Researcher: The target is a Rikenellaceae protein containing a pyrroline-5-carboxylate reductase catalytic N-terminal domain, and the binder is a 76-residue minibinder.

Target sequence: MEIAIVGLGNLGGALARAFARVGYRVFAGVRDEKETDRAALENYHKNISIHMMEEVGAMSDTIFFCVTPPAITEVCDRVGSLENKLIVDTMNCIHSHPEGYADTFEALSAIYPQCHVVKAFNTTGYENILHPNFGGVPIDTFMAGDDEHAKHRVHRMAKDIGFSECYDFGGANTVHLLEELARIWVNLALFQGNGRNIAFKILKRCPY

Starting binder: SREALERAVAWALRVLRTVLEANGASEEEIQRILAEMEKRLREKFGGKGLTEDEFKEQMIKVVFDWLLENGYEPIN

Predicted complex (target, then binder):
């Protein structure tokens, strides 16, 4: 299984490491050699390789966008045209937005109308993406998007990297709920002082 | 009050430290950034008659704007 990741800050780096560790080939797209610590990522796992952003769109059927919202237009210009890809939007528009769009999900959908966009992996800190297990208890993640097949693929990817579940919030009209969940995490982790080692899990009573 | 200002500044700097640590900043770099941010917050908000919560709301915007301008990931 192969994925491309565009944007190698904390979250993109954590996703690259998490997927490589479970056997995915990861093609990491960078703006230039100074954008990332190339040696650190390539030395982490043999399945990670570094490429220019212009190259990665052709290298996989799945592309994660892990940049800042204001950068999305420039990044998409560098990546170029895409068709029939799964696009994973990992970004949050809590205090910045893409110019001309309400959010990054809308921006990616408009820029890539021949692709399927799923918002996912935006609701916890990068540490919990890399290590989605709290003392033997796997945590949950969440997604939204209009294409059921695309969401099934994202669900499998979340399970592969160790999440207990990836709950489907619904279609594009529920993307704002995922952003609100991310705001709740920030409030609890940062503003209320609980620290970044917190995460969400849906507790279900045993069906009977 | 002056007490409300002091508590809000301390809170904002604690949030900033948490984000800088998550982004791998060295202790030396953290101390320099915290000192500069403290100065900015006191200059901008000193003498204002806000509640602690009002100070926090406005100060966090200053902190997050600074993080974005300086290439730090404030959330994930």
């Amino acid at each position: 299984m192969e994925i491309a990741i565009v944007g190698l800050g904390n979250l993109g780096g954590a996703l690259a490491r998490a997927f490589a560790r479970v056997g995915y080939r990861v093609f990491a797209g960078v703006r230039d050699e100074k954008e990332t610590d190339r040696a650190a990522l390539e030395n982490y796992h043999k399945n990670i390789s570094i490429h220019m952003m212009e190259e990665v769109g052709a290298m996989s059927d799945t592309i994660f966008f892990c940049v800042t919202p204001p950068a999305i237009t420039e990044v998409c210009d560098r990546v170029g045209s895409l068709e029939n890809k799964l696009i994973v939007d990992t970004m949050n528009c809590i205090h910045s937005h893409p110019e001309g769009y309400a959010d990054t999900f809308e921006a990616l959908s408009a820029i890539y109308p021949q692709c399927h966009v799923v918002k996912a992996f935006n609701t916890t800190g990068y540490e919990n993406i890399l290590h989605p297990n709290f003392g033997g208890v796997p945590i949950d993640t969440f997604m939204a998007g209009d294409d059921e097949h695309a969401k099934h693929r994202v669900h499998r990817m979340a399970k592969d990297i160790g999440f207990s579940e990836c709950y489907d919030f619904g279609g594009a009209n529920t993307v704002h709920l995922l952003e609100e969940l991310a705001r709740i995490w920030v409030n609890l982790a940062l503003f209320q002082g609980n620290g970044r080692n917190i995460a969400f899990k849906i507790l279900k009573r045993c069906p009977y | 009050s002056r007490e409300a200002l002091e508590r809000a500044v301390a809170w904002a700097l604690r949030v900033l430290r948490t984000v800088l640590e998550a982004n791998g900043a060295s202790e030396e770099e953290i101390q320099r950034i915290l000192a500069e941010m403290e100065k900015r917050l006191r200059e901008k908000f000193g003498g204002k008659g806000l509640t602690e919560d009002e100070f926090k709301e406005q100060m966090i915007k200053v902190v997050f704007d600074w993080l974005l301008e300086n290439g730090y990931e404030p959330i994930n």

Where is the site?

Modeller: It spans target helix residues such as N10, L11, Y126, V186, L190 and F191, and loop residues including I94, H95 and R196. The binder meets it with helices 1 and 3 and its C-terminal tail. Every structure and outcome here is a computational prediction about the interface, not a measurement. Mutations are always in the binder, and each trial is compared with the reference, the best design so far.

Researcher: What do I60->V and F64->Q do together in helix 3?

Modeller: Predicted binding is much weaker. Originally I60 rests on target F191, and F64 on target H95 and F191. The variant has no reliable pose, so lost hydrophobic packing is only an inference, and the two mutations can't be separated here.

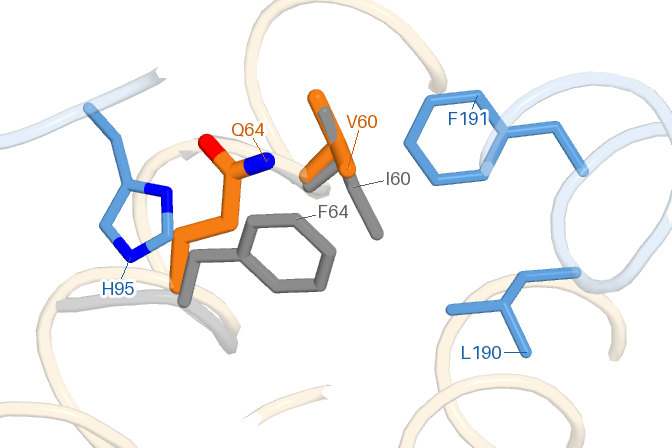
I60->V and F64->Q overlaid on the earlier pose near target H95, L190 and F191, with old side chains gray, new ones orange and target residues blue. Dashes in these pictures mark polar contacts in a single prediction; the description keeps to bonds found in a majority of the models.

Researcher: And I60->G with E73->R in the tail?

Modeller: Computed binding goes down. Glycine gives up the packing on target F191. E73 only grazes target G9, N10 and L11, whereas arginine lies against target T68. The tail gains hydrogen bonds through N76, but I75 loses its backbone bond to target R196. Either mutation could be responsible.

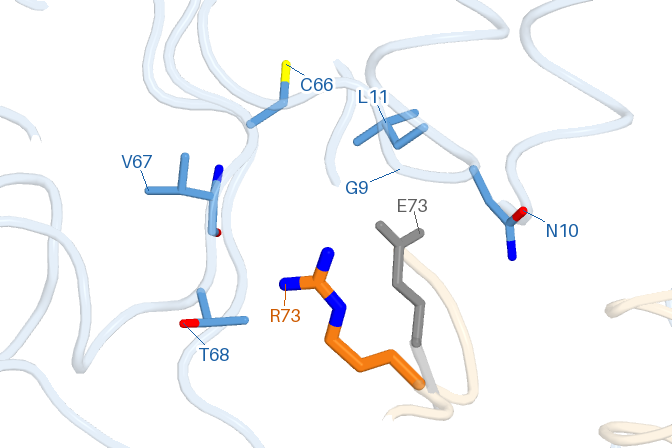
E73->R near target G9, N10, L11 and T68.

Researcher: What about N76->G, at the tip of the tail?

Modeller: Predicted binding is about the same. Asparagine packs against target L11, while glycine just brushes that area, so this packing seems dispensable.

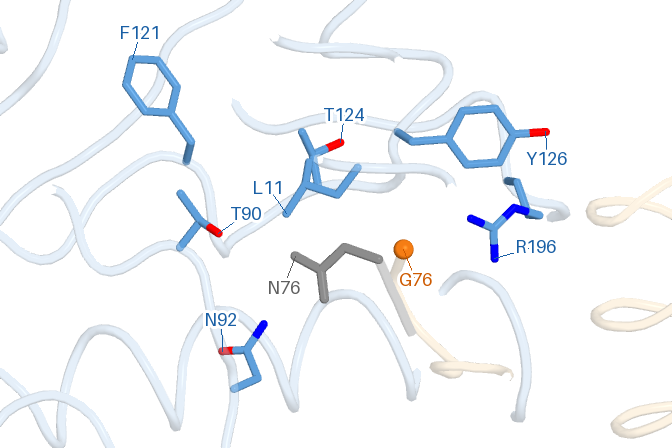
N76->G near target L11, Y126 and R196.

Researcher: Suppose A22->V in helix 1 comes with N76->Q.

Modeller: That is expected to be a weaker binder. The backbone hydrogen bond at position 22 switches from target Y126 to N10. Glutamine keeps the contact with target L11 and bonds to the target's T90 backbone. Binder T18 loses target R196, and binder N23 its bond to N10, suggesting that helix 1 sits less well.

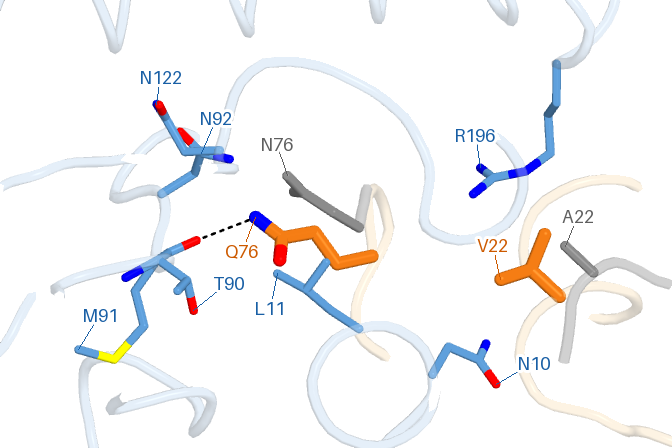
A22->V and N76->Q near target N10, L11, T90 and R196.

Researcher: How do N23->S and E73->D fare?

Modeller: Computed binding hardly moves. Both side chains get shorter: serine loses the hydrogen bond to target N10, and aspartate loses an already marginal contact. Neither interaction appears essential in this reference.

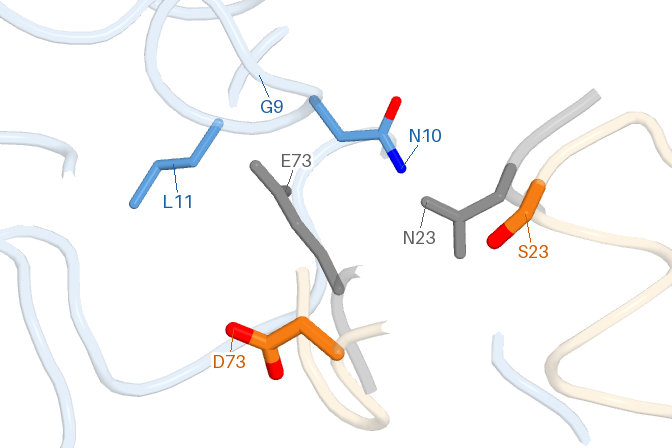
N23->S and E73->D near target G9, N10 and L11.

Researcher: What does P74->A do in the tail?

Modeller: Predicted binding stays level. Proline's packing on target H95 gives way to a backbone hydrogen bond with target R196, possibly an even trade.

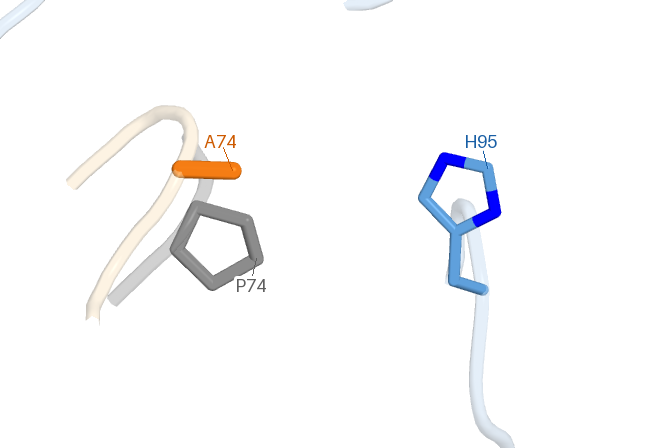
P74->A beside target H95.

Researcher: And N23->L?

Modeller: It is expected to bind about as well. Leucine's side chain cannot hydrogen-bond to target N10, and binder P74 leaves target H95. In possible compensation, binder D65 bonds to H95, and binder L68 packs against target T68 and P70.

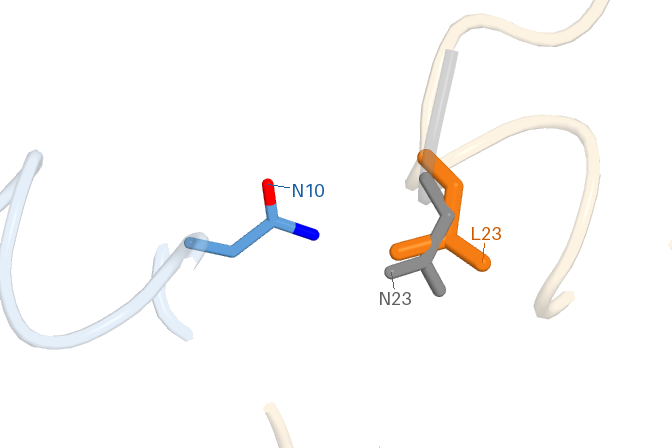
N23->L beside target N10.

Researcher: What if A22->V is paired with E73->D?

Modeller: Computed binding is essentially unchanged. Valine packs on target Y126 and R196 without alanine's backbone bond, and aspartate makes no lasting contact. Binder T18 and N23 lose the same contacts as with the earlier valine, while binder R14 and N76 gain hydrogen bonds. Valine can be tolerated, which casts suspicion on N76->Q in that earlier pair.

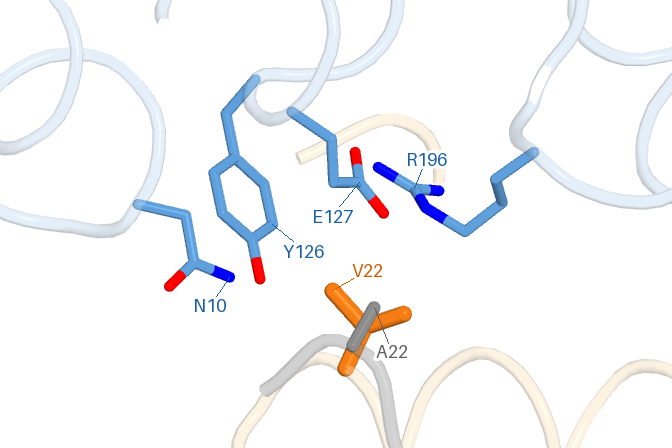
A22->V near target N10, Y126, E127 and R196.

Researcher: What happens with F64->H alone?

Modeller: Computed binding goes down sharply, and no dependable pose emerges. Histidine keeps a ring but is smaller and more polar. Together with the glutamine variant, this suggests that the patch at target H95 and F191 needs a large hydrophobic partner.

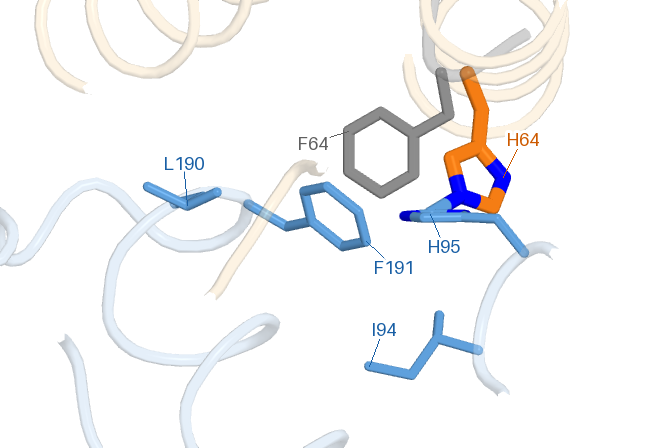
F64->H near target I94, H95, L190 and F191.

Researcher: And N76->H?

Modeller: Predicted binding is much the same. Histidine still packs on target L11, adding hydrogen bonds with target N10 and the T124 backbone. Those extra bonds bring no evident gain.

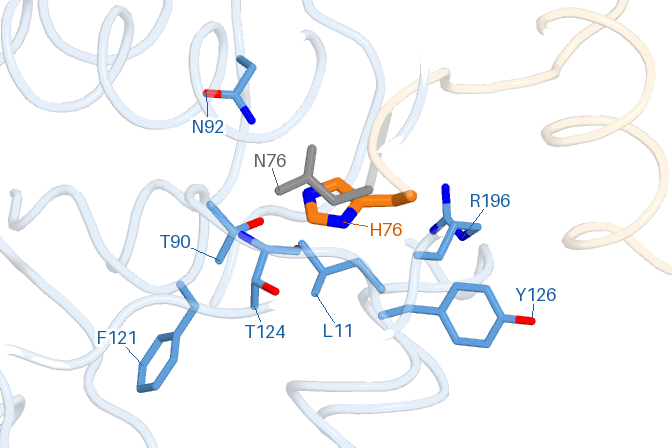
N76->H near target L11, T124 and Y126.

Researcher: What about L68->E in helix 3?

Modeller: Predicted binding is stronger, and this becomes the reference. Leucine packs on target H95, whereas glutamate hydrogen-bonds to target S96, whose hydroxyl suits a carboxylate. Binder D65 also bonds to H95 as P74 leaves it. That shift accompanies N23->L too, without benefit, so the S96 bond is the likelier explanation.

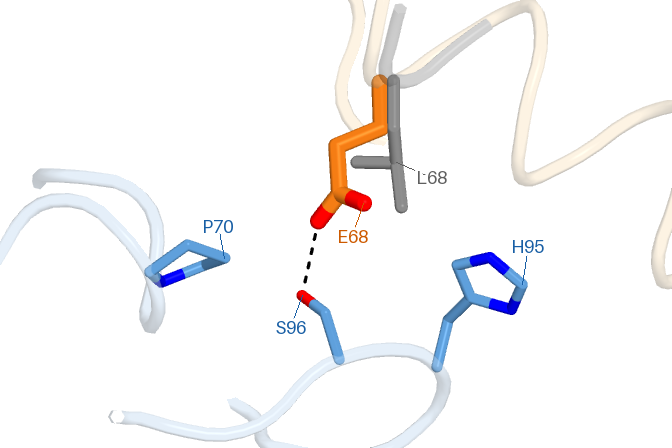
L68->E near target P70, H95 and S96.

Researcher: With E68 in place, what do P74->I and N76->G do?

Modeller: Computed binding goes up greatly, and both pass into the reference. In the E68 design, the backbone at 74 already bonds to target R196, and that at 76 to target N10. Both bonds persist, while G76 gives up target L11 and adds a backbone bond to R196. Binder E73 now packs against target G9 and N10 and bonds to the N10 backbone. Removing proline's ring and adding glycine may let the tail settle better, but neither mutation is tested alone in this background.

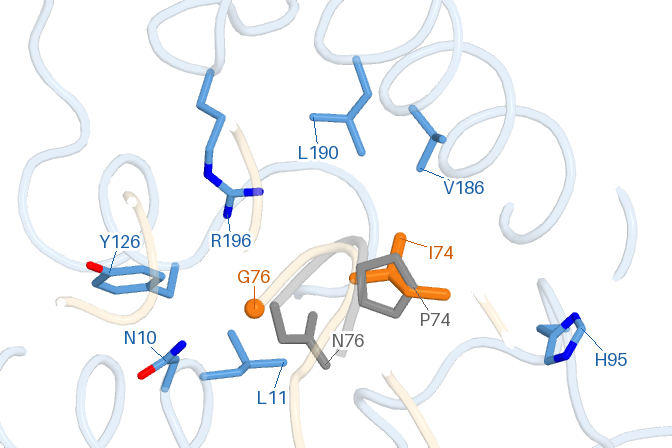
P74->I and N76->G near target N10, L11, H95 and R196.

Researcher: How does W66->Y in helix 3 fare?

Modeller: It is expected to be a stronger binder, so the reference takes on Y66. Neither aromatic side chain touches the target consistently, and the contacts don't explain the gain.

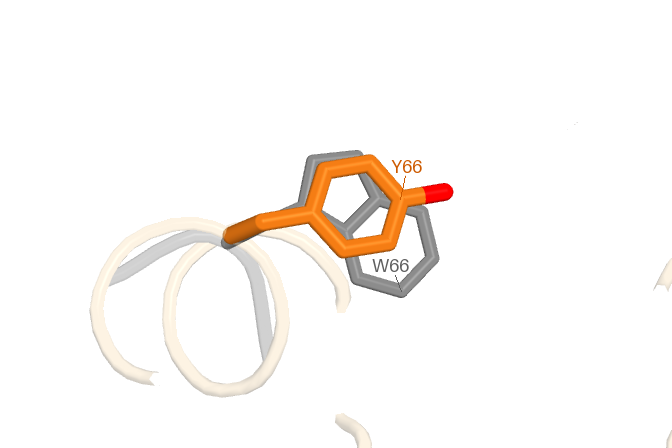
W66->Y, with no target residue close enough to draw.

Researcher: And E73->Q?

Modeller: Predicted binding is far weaker. Glutamine leaves target G9 and N10 and bonds to the target's C66 backbone instead. Binder I75 gains packing, but I74, I75 and G76 lose backbone bonds to target R196, Y126 and N10, respectively. Glutamate's charge may help position this version of the tail, although aspartate is tolerated in the starting one.

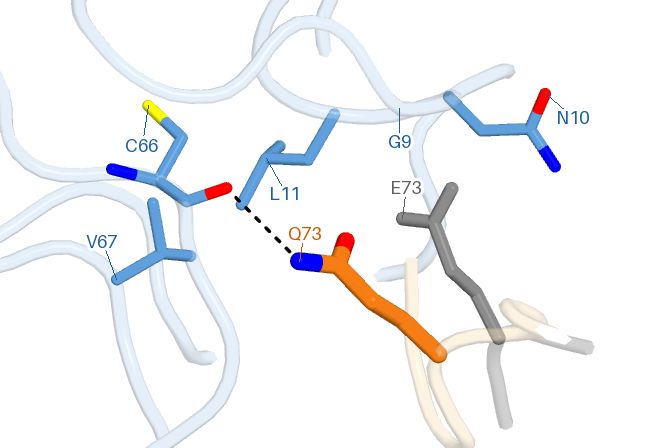
E73->Q near target G9, N10 and C66.

Researcher: What about T18->D in helix 1 with K61->V in helix 3?

Modeller: Computed binding holds roughly steady. Aspartate loosens threonine's packing on target L190 and R196, and position 61 only skims target H95 either way. A new bond from binder R14 to the target's F191 backbone may offset the loss.

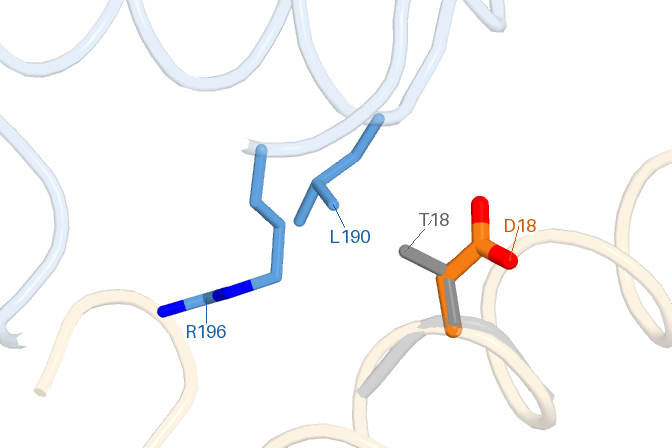
T18->D near target L190 and R196.

Researcher: And E43->A in helix 2?

Modeller: Predicted binding shows no real change, consistent with neither residue having a stable contact with the target.

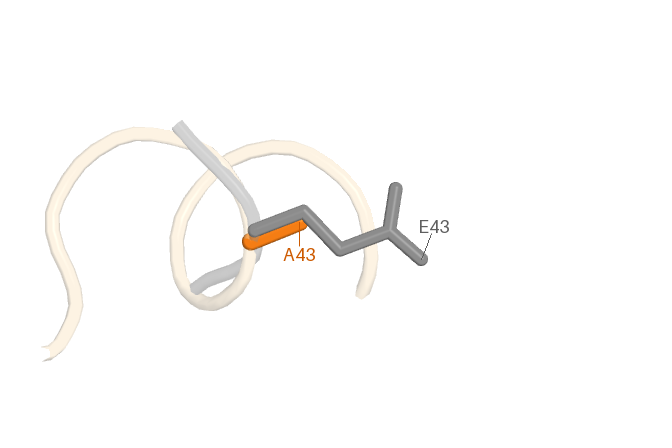
E43->A, with no target residue near enough to show.

Researcher: What do N23->D and I74->Q do together?

Modeller: This is expected to be a much weaker binder. Both positions keep their hydrogen bonds, 23 to target N10 and 74 to target R196. However, binder I75 trades target N92 and its Y126 backbone bond for packing on T124 and A182, and G76 loses target N10. The tail rearrangement hints at I74->Q, but N23->D can't be excluded.

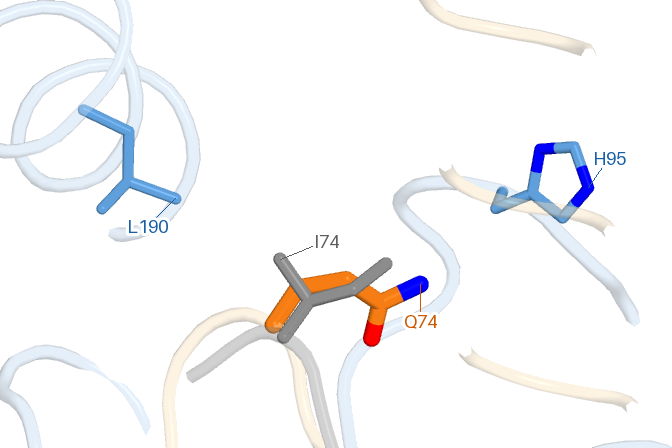
I74->Q near target H95 and L190.

Researcher: And G76->Q?

Modeller: Computed binding goes down steeply. Glutamine packs on target L11 and bonds to the T90 backbone, as it does alongside A22->V. The backbone bonds from 76 to target N10 and from binder I75 to target Y126 disappear. Since asparagine and histidine are tolerated earlier, the trouble may be where glutamine pulls the tail, rather than bulk alone.

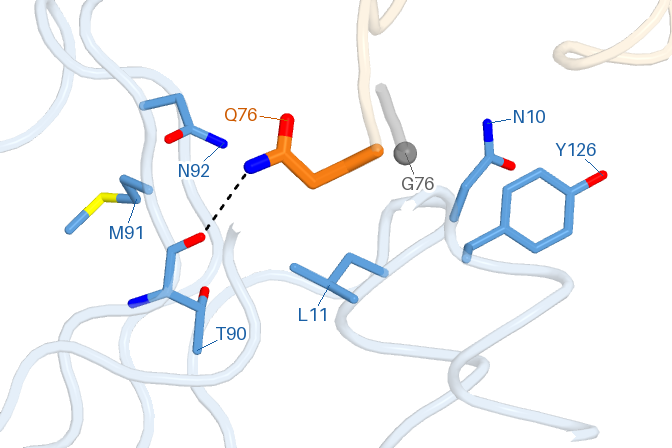
G76->Q near target N10, L11, T90 and Y126.

Researcher: Which design is best overall?

Modeller: The one carrying W66->Y, L68->E, P74->I and N76->G. Its predicted binding is far stronger than the starting design's, and its modelled interface is confident.

Final binder: SREALERAVAWALRVLRTVLEANGASEEEIQRILAEMEKRLREKFGGKGLTEDEFKEQMIKVVFDYLEENGYEIIG

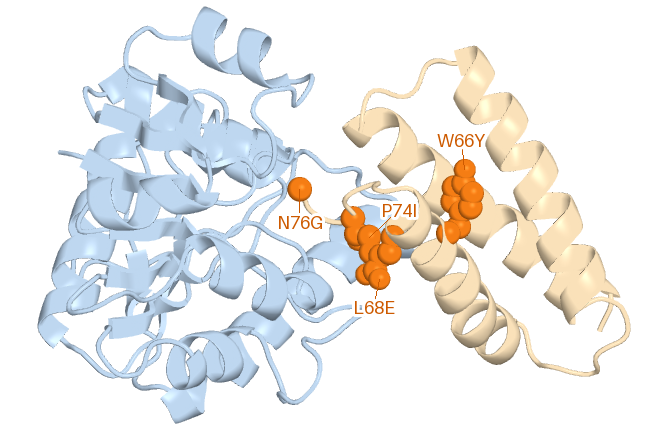
The final complex, with the target pale blue, the binder pale orange and the side chains that differ from the start as orange spheres.

Researcher: So what does this target want from a binder?

Modeller: The predictions favor hydrophobic cover for target L190 and F191, supplied by binder W11, V15, I60 and especially F64, though W11 and V15 are never varied. Beside that, they favor hydrogen-bond acceptors, with binder E68 meeting target S96 and D65 meeting H95. Binder Y66 is preferred to tryptophan for reasons the contacts don't reveal.

They also favor a tail of acidic E73, hydrophobic I74 and I75, and flexible G76. Its backbone bonds to target N10, Y126 and R196, while I75 packs against target N92, I94, W185 and V186. Binder positions 18, 22, 23, 43 and 61 look more forgiving.

The predictions argue against polar replacements for binder F64, glutamine at 73 or 76, and probably glutamine at 74. Extra side-chain packing in the tail appears to be a poor exchange for its backbone hydrogen bonds.